Substitutions in a nanobody against a Pseudomonas PAAR domain-containing protein

The target is a PAAR domain-containing protein from Pseudomonas: MQKTAYSPLYNNDVTYEYLRGLDRPPVSEEALATFSPAALAQVRESEAYKQAHPCTGIFRVAAEGGHTRNGGVIVRGTLGVEFRLADGREVAGARVGDCAVYPDGTEAQVVTGAGKANSQMALVGSRLSNGDEIINTPQGSLLLLQRKDVAWPDDFLPDVEN

The starting nanobody, numbered sequentially along its chain, is: QVQLVESGGGLVQAGGSLRLSCAASGRTVSDLTVGWFRQAPGKEREFVAAIMRGDEAIYYADSVKGRFTISRDNAKNTVYLQMNSLKPEDTAVYYCAANFGPYGELPNPRWYYYWGQGTQVTVSS

A model of the two together, with the target as the first chain:
Amino acid sequence: MQKTAYSPLYNNDVTYEYLRGLDRPPVSEEALATFSPAALAQVRESEAYKQAHPCTGIFRVAAEGGHTRNGGVIVRGTLGVEFRLADGREVAGARVGDCAVYPDGTEAQVVTGAGKANSQMALVGSRLSNGDEIINTPQGSLLLLQRKDVAWPDDFLPDVEN
Amino acid sequence: QVQLVESGGGLVQAGGSLRLSCAASGRTVSDLTVGWFRQAPGKEREFVAAIMRGDEAIYYADSVKGRFTISRDNAKNTVYLQMNSLKPEDTAVYYCAANFGPYGELPNPRWYYYWGQGTQVTVSS
Repeated sequence: MQKTAYSPLYNNDVTYEYLRGLDRPPVSEEALATFSPAALAQVRESEAYKQAHPCTGIFRVAAEGGHTRNGGVIVRGTLGVEFRLADGREVAGARVGDCAVYPDGTEAQVVTGAGKANSQMALVGSRLSNGDEIINTPQGSLLLLQRKDVAWPDDFLPDVEN
Repeated sequence: QVQLVESGGGLVQAGGSLRLSCAASGRTVSDLTVGWFRQAPGKEREFVAAIMRGDEAIYYADSVKGRFTISRDNAKNTVYLQMNSLKPEDTAVYYCAANFGPYGELPNPRWYYYWGQGTQVTVSS
């Protein structure tokens, strides 16, 4: 029997419960009691940070096979990360400068991304040279977190002039 | 309880190689996303490489791409960082770090809950 291949596409739209899950502590207070003082201090600092700045949204990393709003597809990623999809295919992550290809054979380049500090990763939400936008990605696991009252650097998804 | 212990650091000449190990205890390493970070004196802690739970993704910082390889050996409950073509600027204390879940902000040290004590790598010219 032939198994149907399946590779879902992911966007940035997630539930409140999903966002709360991203901040949920993975260890119990009982487990913390066995940590070294240095490890405990790191955990407490991380928990305090997440309490002050809870997750309010996500940006998923774009990859080969991601689509743009106007029908483009990311065809070759140069980010230097590979993802193993649920159907077993491997695809590369995309970055600023990588191209989307349209059904009529024209191309556009990714022009905004996560900024220099994040290797100019292309994201769901990245803009293209033709004014289009990446709207999904075939990998769901790698993402960046938006946090309350934490500003992104100026080069994170900057405004693009026509 | 989850503990991470790094080993394999040392002194090596430029162009040489080292393999760092991150041995986990208290939890199966296949359930963890494991990252390597490094910190040189007077500098901020820097992301080096990560391997996601289930081997869904492997990441390298631009400064180490093509020279370093991260891998997982589930039988030994250990993650390795193979460092080739070492340069003096690779000199740092190297830390392994881990967290759970199929999702992660891998370059962000605040995303990781478990941290090792570090192992020194010194690359002489």

All structures and effects on binding described here are computed predictions, not laboratory measurements.

The first variant changes the binder's Y to F at position 59, in CDR2, and appears in the prediction to impair binding. Y59 rests against the target's V81 and M121, whereas the variant cannot be placed on the target with confidence. Phenylalanine keeps the ring and removes only the hydroxyl, which suggests that the polar tip matters even beside these hydrophobic partners.

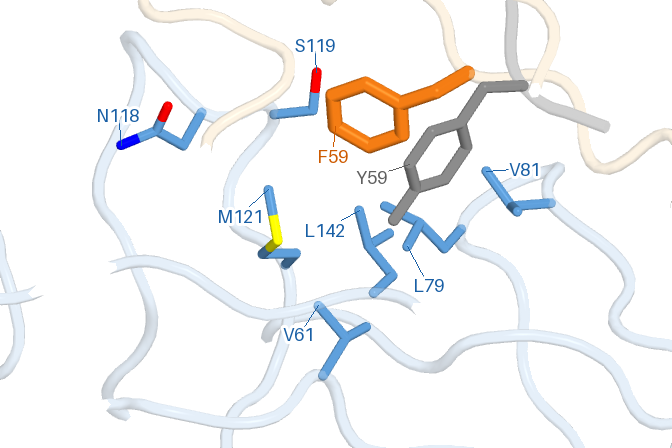
Y to F at binder position 59, with the old side chain gray, the new one orange and target residues, including V81, S119 and M121, blue. These views use one predicted model apiece and draw its polar contacts as dashes; the text follows the consensus of the predictions, so the two can differ.

Changing I to H at position 58 in CDR2 and Y to D at position 113 in CDR3 weakens the interface, the model says. I58 only grazes the target's V81 and E82, while Y113 lies against target P25, P26, E47 and K50 and hydrogen bonds to the last two. The variant has no reliable placement, so the loss cannot be traced to either substitution.

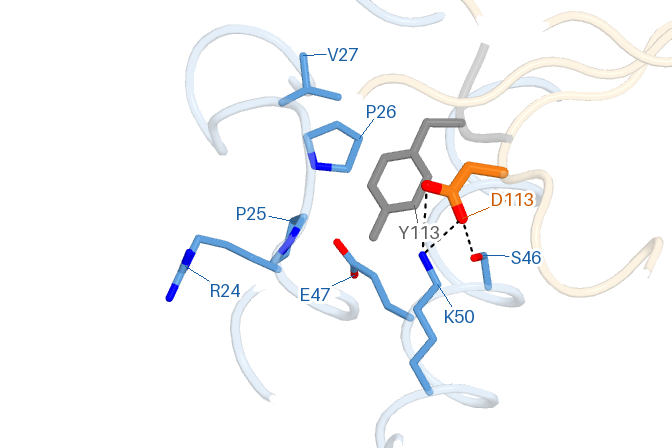
Y to D at binder position 113, with target P25, P26, E47 and K50.

The binder bearing G to K at position 104 and R to N at position 110, both in CDR3, is predicted to engage the target far less tightly than the running best does. G104 forms backbone-to-backbone hydrogen bonds with the target's S141 and L143. R110 leans on target Y49, and its backbone bonds to S46. No convincing complex emerges. A lysine could crowd the close backbone approach that glycine allows, though the change at 110 may also contribute.

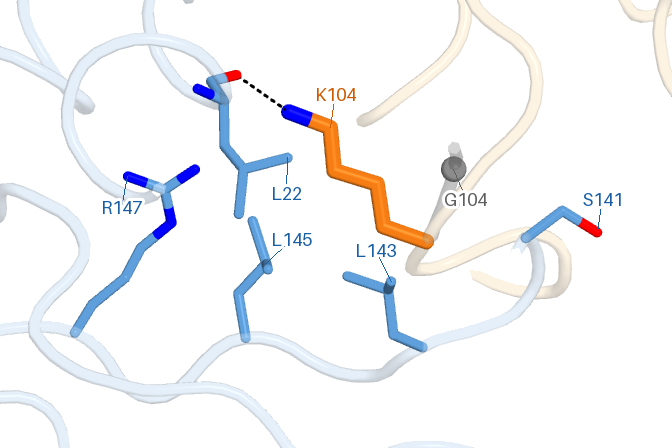
G to K at binder position 104, with target S141, L143 and L145.

M to F at position 52, in CDR2, appears to impair the modelled binding. M52 sits against S141 in a target loop, and with phenylalanine the binder's position becomes uncertain. A rigid ring may fit this small polar neighbour less readily than a flexible methionine does.

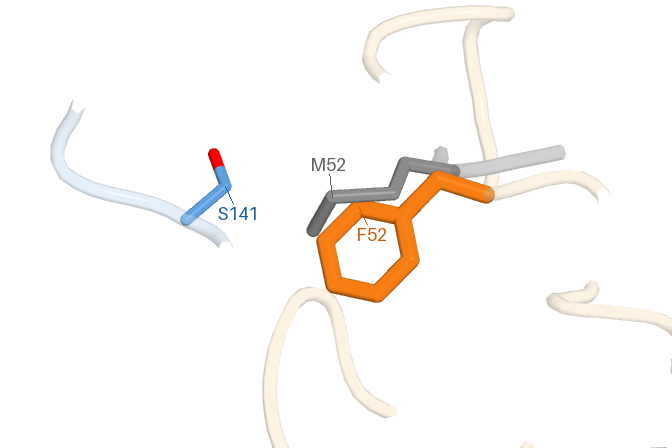
M to F at binder position 52, with target S141.

Y to D at position 59 greatly weakens the interface, according to the model. The tyrosine's contacts with the target's V81 and M121 give way to no dependable arrangement. Aspartate removes the ring and brings a charge to a hydrophobic patch, which plausibly explains why it fares worse than phenylalanine.

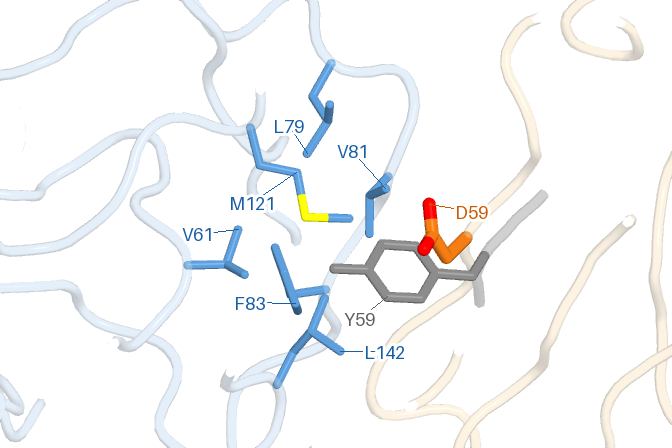
Y to D at binder position 59, with target V81, F83 and M121.

With Y to F at position 103 and R to F at position 110, both in CDR3, the binder is expected to engage the target more tightly than the running best does. Y103 touches the target's Y18, G140, S141 and L143; F103 keeps S141 and L143 and trades the others for L22. F110 retains the backbone hydrogen bond to target S46 and lies along the helix at E45, S46 and Y49. Better nonpolar packing at either site could account for the gain. Both substitutions enter the running best.

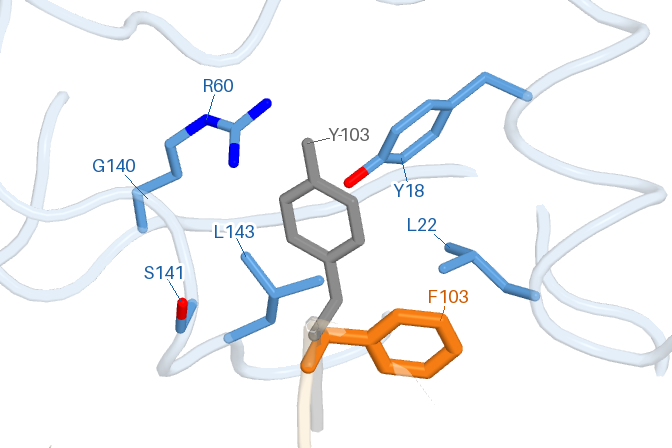
Y to F at binder position 103, with target Y18, L22, S141 and L143.

A to N at position 57 in CDR2, together with P to S at position 102 in CDR3, appears to impair predicted binding severely. A57 meets the target's F83, and the backbone of P102 hydrogen bonds to target S141. The variant finds no trustworthy fit. A polar amide may suit the phenyl ring poorly, or losing proline may loosen the loop.

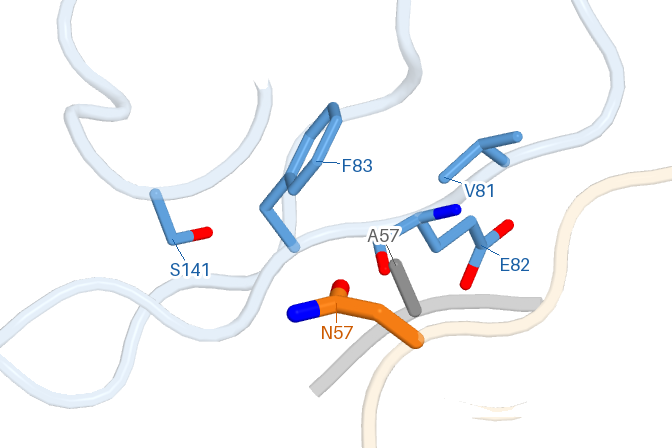
A to N at binder position 57, with target V81, E82 and F83.

Changing Y to P at position 59 and F to M at position 103 sharply weakens the interface in the model. In the running best, Y59 contacts the target's V81 and M121 and hydrogen bonds to S119, while F103 nestles against L22, S141 and L143. The new contacts cannot be read with confidence. Proline removes both ring and hydroxyl and may distort the backbone, but methionine's share is unknown.

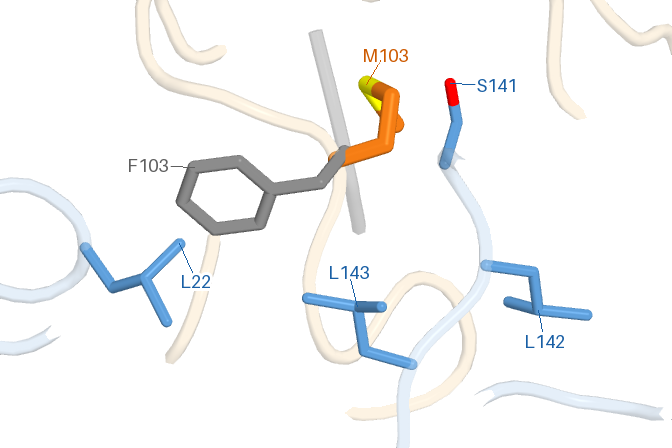
F to M at binder position 103, with target L22, S141 and L143.

The binder bearing M to I at position 52 and Y to H at position 113 is predicted to hold the target far less tightly than the running best does. M52 touches the target's S141, and Y113 now lies against P25, P26, V27 and V43. The variant's placement is unresolved, leaving isoleucine's branching and histidine's smaller, more polar ring as possible causes.

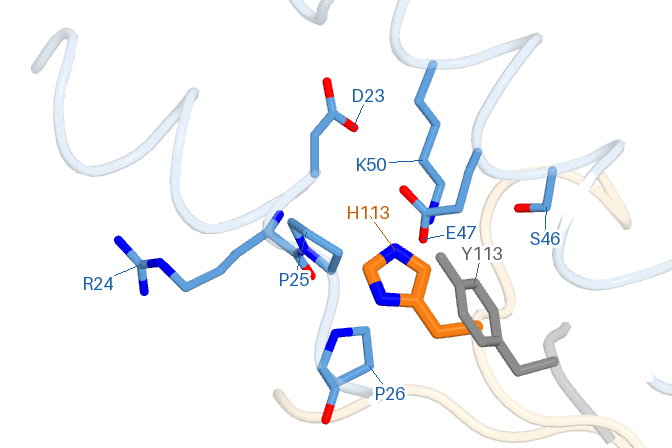
Y to H at binder position 113, with target P25, P26, E47 and K50.

E to W at position 105 in CDR3, with Y to L at position 113, appears to impair the computed binding greatly. E105 rests on the target's L145 and forms a salt bridge with R147, while Y113 covers P25 to V27 and V43. No credible complex is obtained. Tryptophan adds bulk and cannot keep the salt bridge, although its effect is not separated from that of leucine.

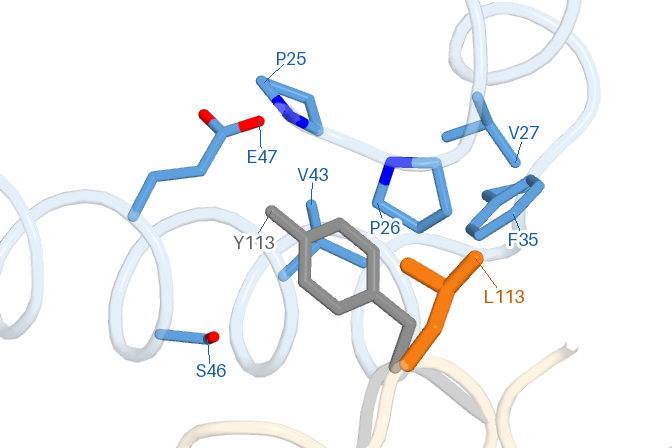
Y to L at binder position 113, with the variant laid onto the earlier design's pose beside target P25, P26, V27 and V43.

P to R at position 109, in CDR3, strengthens the interface, the model says. P109 makes no lasting contact with the target, whereas R109 forms a salt bridge with E45 on the target helix that the binder's F110 already touches. The long, positive side chain seems to reach a charge that proline cannot use. R109 joins the running best.

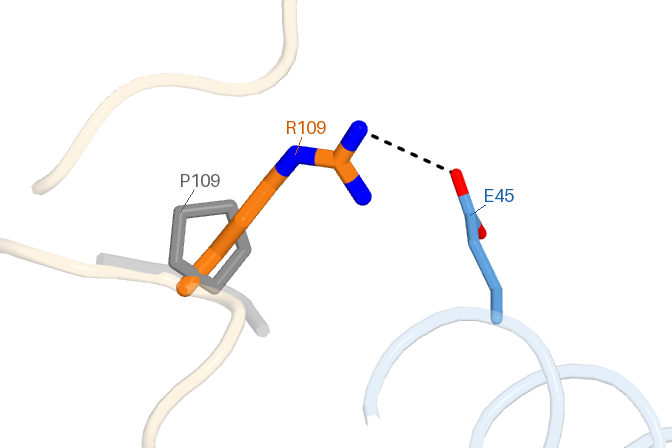
P to R at binder position 109, with target E45.

The binder bearing G to R at position 101 and Y to D at position 113, both in CDR3, is predicted to engage the target far more tightly than the running best does. G101 has no consistent partner, but R101 lies against the target's L22 and hydrogen bonds to the backbone of G21, L22 and R24, as suits a guanidinium group facing carbonyl oxygens. D113 keeps target P26, gives up P25 and V43, and picks up V27.

Elsewhere, the binder's D55 takes over from E56 in engaging target R84 and S141, E105 gains target L144, and F103 loses target L143. The arginine's hydrogen bonds are a tempting explanation, but neither substitution is tested alone. Aspartate at 113 also belongs to the earlier losing pair with H58, so its context seems to matter. Both substitutions are carried forward.

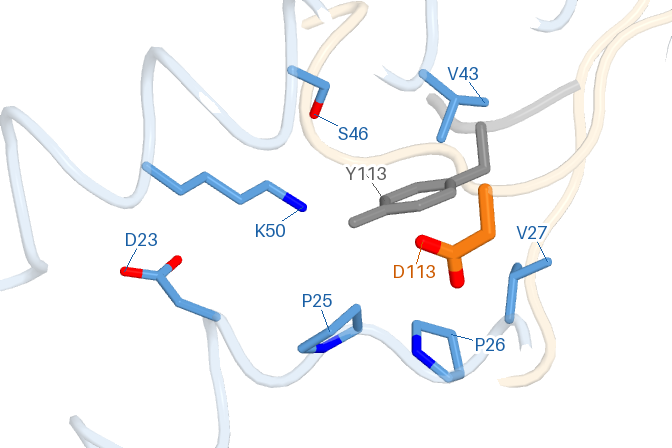
Y to D at binder position 113, with target P25, P26, V27 and V43.

Y to M at position 114, in CDR3, appears to impair predicted binding. Y114 touches the target's V27 and F35; M114 keeps F35 but exchanges V27 for A39. The binder's R101 also loses its hydrogen bond to the backbone of target L22. A broad aromatic ring probably spans this hydrophobic patch better than a narrow chain does.

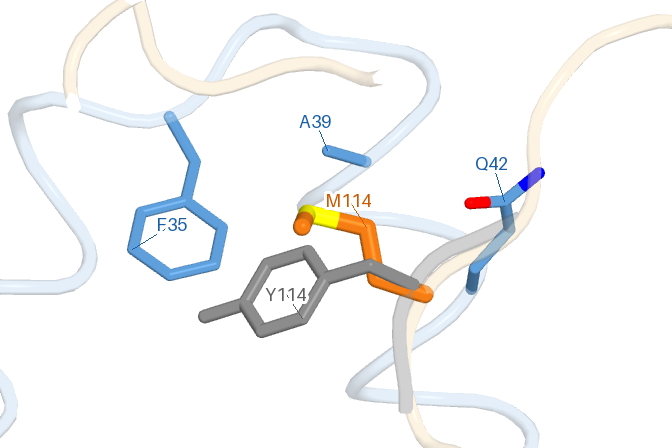
Y to M at binder position 114, with the old binder laid onto the new pose beside target F35, A39 and Q42.

Changing R to S at position 109 and F to S at position 110 greatly weakens the modelled interface. R109 hydrogen bonds to the target's Q42 and pairs with E45, and S109 does neither. F110 covers target E45, S46 and Y49, with backbone hydrogen bonds to S46 and K50, whereas S110 only brushes S46 and Y49. The serines are probably too short to hold this helix. The binder's F100 gains target P26 and V27, but its G54, D55 and D62 lose hydrogen bonds, and R101 comes near the like charge of target K50.

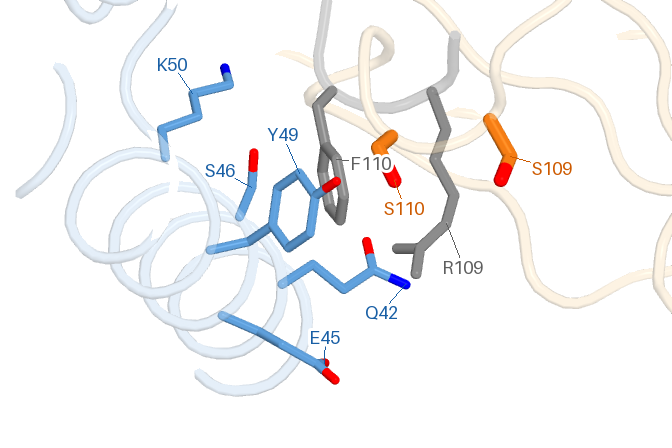
R to S at binder position 109 and F to S at 110, with target Q42, E45, S46, Y49 and K50.

With D to G at position 55 in CDR2 and R to P at position 109, the binder is expected to engage the target far less tightly than the running best does. D55 lies against the target's R84 and hydrogen bonds to S141. Glycine keeps neither contact, and the backbone bond from binder G54 to R84 goes too. P109 merely skims target S46, abandoning Q42 and E45. Losses at either site could underlie the drop.

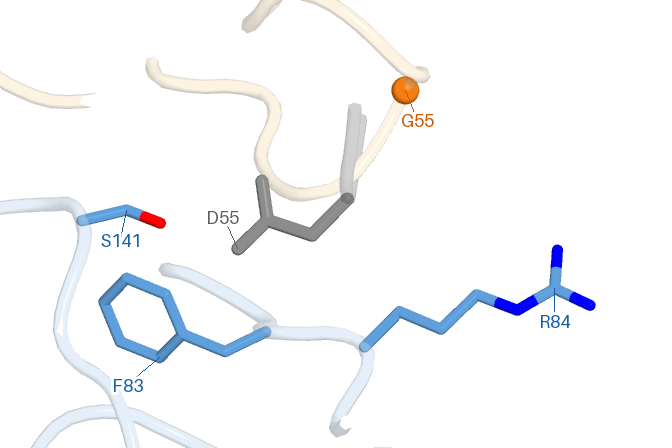
D to G at binder position 55, with target F83, R84 and S141.

R to P at position 109 on its own appears to impair predicted binding severely. The hydrogen bond to the target's Q42 and the salt bridge with E45 give way to glancing contact with Q42 and S46. The binder's G54 and D55 also release their partners, while E56 and the P102 backbone gain hydrogen bonds to target S141. This reversion is thus enough for a large loss, leaving the cost of glycine at 55 unsettled.

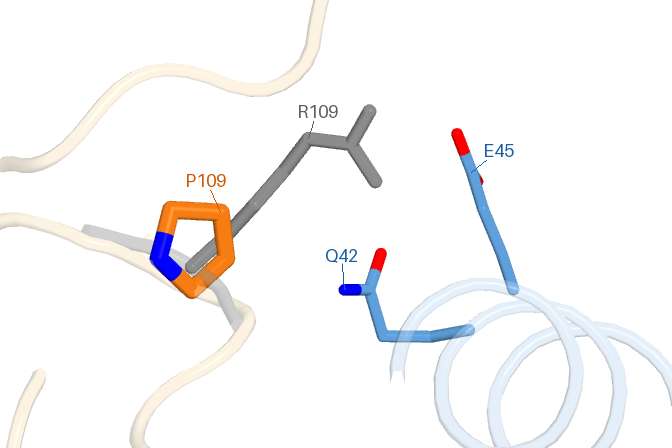
R to P at binder position 109, with target Q42 and E45.

E to V at position 105 greatly weakens the interface, the model says. E105 runs along the target's L144 and L145 and hydrogen bonds to the L145 backbone; V105 touches L143 and L145 without that bond. The binder's E56 also replaces D55 at target R84 and S141, and F103 regains target L143. Although a leucine-rich strand might seem to invite valine, glutamate's reach and hydrogen bonding apparently count for more.

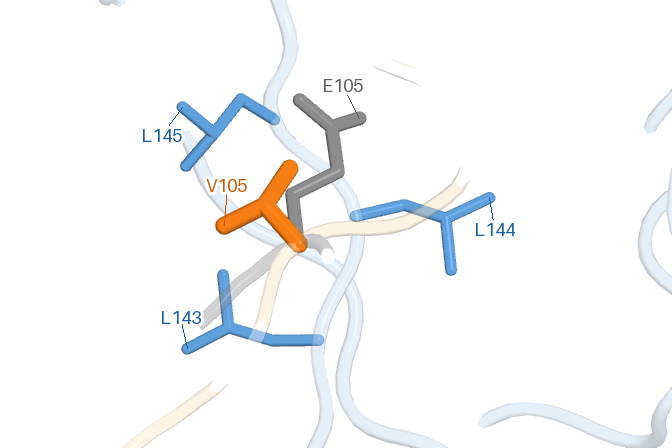
E to V at binder position 105, with target L143, L144 and L145.

The binder bearing R to Y at position 109 and D to N at position 113 is predicted to engage the target far less tightly than the running best does. Y109 only grazes the target's Q42 and E45, where arginine makes a hydrogen bond and a salt bridge. N113 hydrogen bonds to target K50 but leaves P26 and V27. Again the binder's E56 displaces D55, and Y59 no longer rests against target S119. Loss of the positive charge fits the other results at 109, though asparagine may add to the cost.

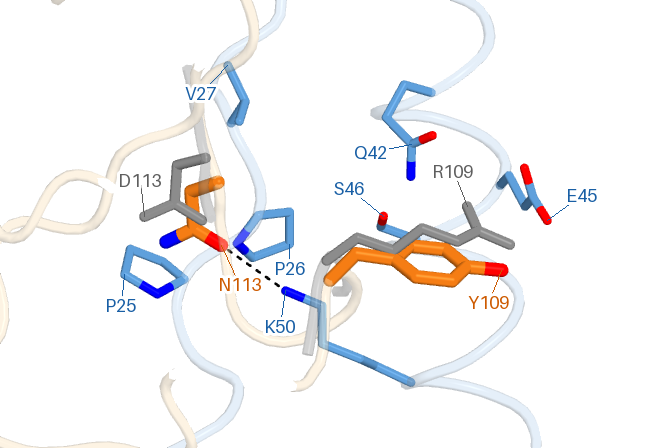
R to Y at binder position 109 and D to N at 113, with target P26, V27, Q42, E45 and K50.

The best design overall carries G to R at position 101, Y to F at 103, P to R at 109, R to F at 110 and Y to D at 113, all in CDR3. It is predicted to bind far better than the starting nanobody, with a confidently modelled interface.

Its sequence is: QVQLVESGGGLVQAGGSLRLSCAASGRTVSDLTVGWFRQAPGKEREFVAAIMRGDEAIYYADSVKGRFTISRDNAKNTVYLQMNSLKPEDTAVYYCAANFRPFGELPNRFWYDYWGQGTQVTVSS

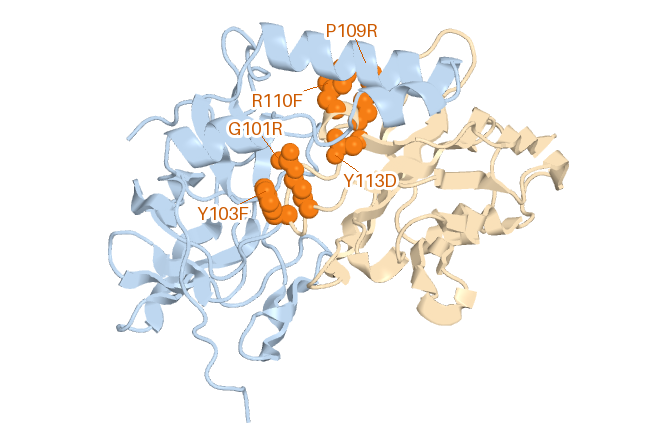
The whole final complex, with the target pale blue, the binder pale orange and the side chains that differ from the start as orange spheres.

Against this target, the predictions favor a CDR3 that combines hydrogen bonds to the target's backbone with aromatic packing and a well-placed positive charge. The clearest case is arginine at binder position 109, facing target Q42 and E45. Single substitutions also support glutamate at 105 beside target L145 and tyrosine at 114 over target V27 and F35. In CDR2 they support methionine at 52 against target S141, and tyrosine at 59, whose ring and hydroxyl suit target V81, M121 and S119.

Other preferences rest on paired substitutions. The binder's R101, reaching the target backbone at G21, L22 and R24, is favored together with D113. F103 near target L22 is favored together with F110 along the target helix at Y49. Keeping glycine at 104 seems prudent where the two backbones meet.

The predictions argue against replacing Y59, even with phenylalanine, and against phenylalanine at 52, valine at 105 or methionine at 114. Every variant that gives up R109 fares far worse. Hydrophobic neighbours alone are a poor reason to remove a polar group here, because these patches also offer hydrogen bonds that the favored side chains use.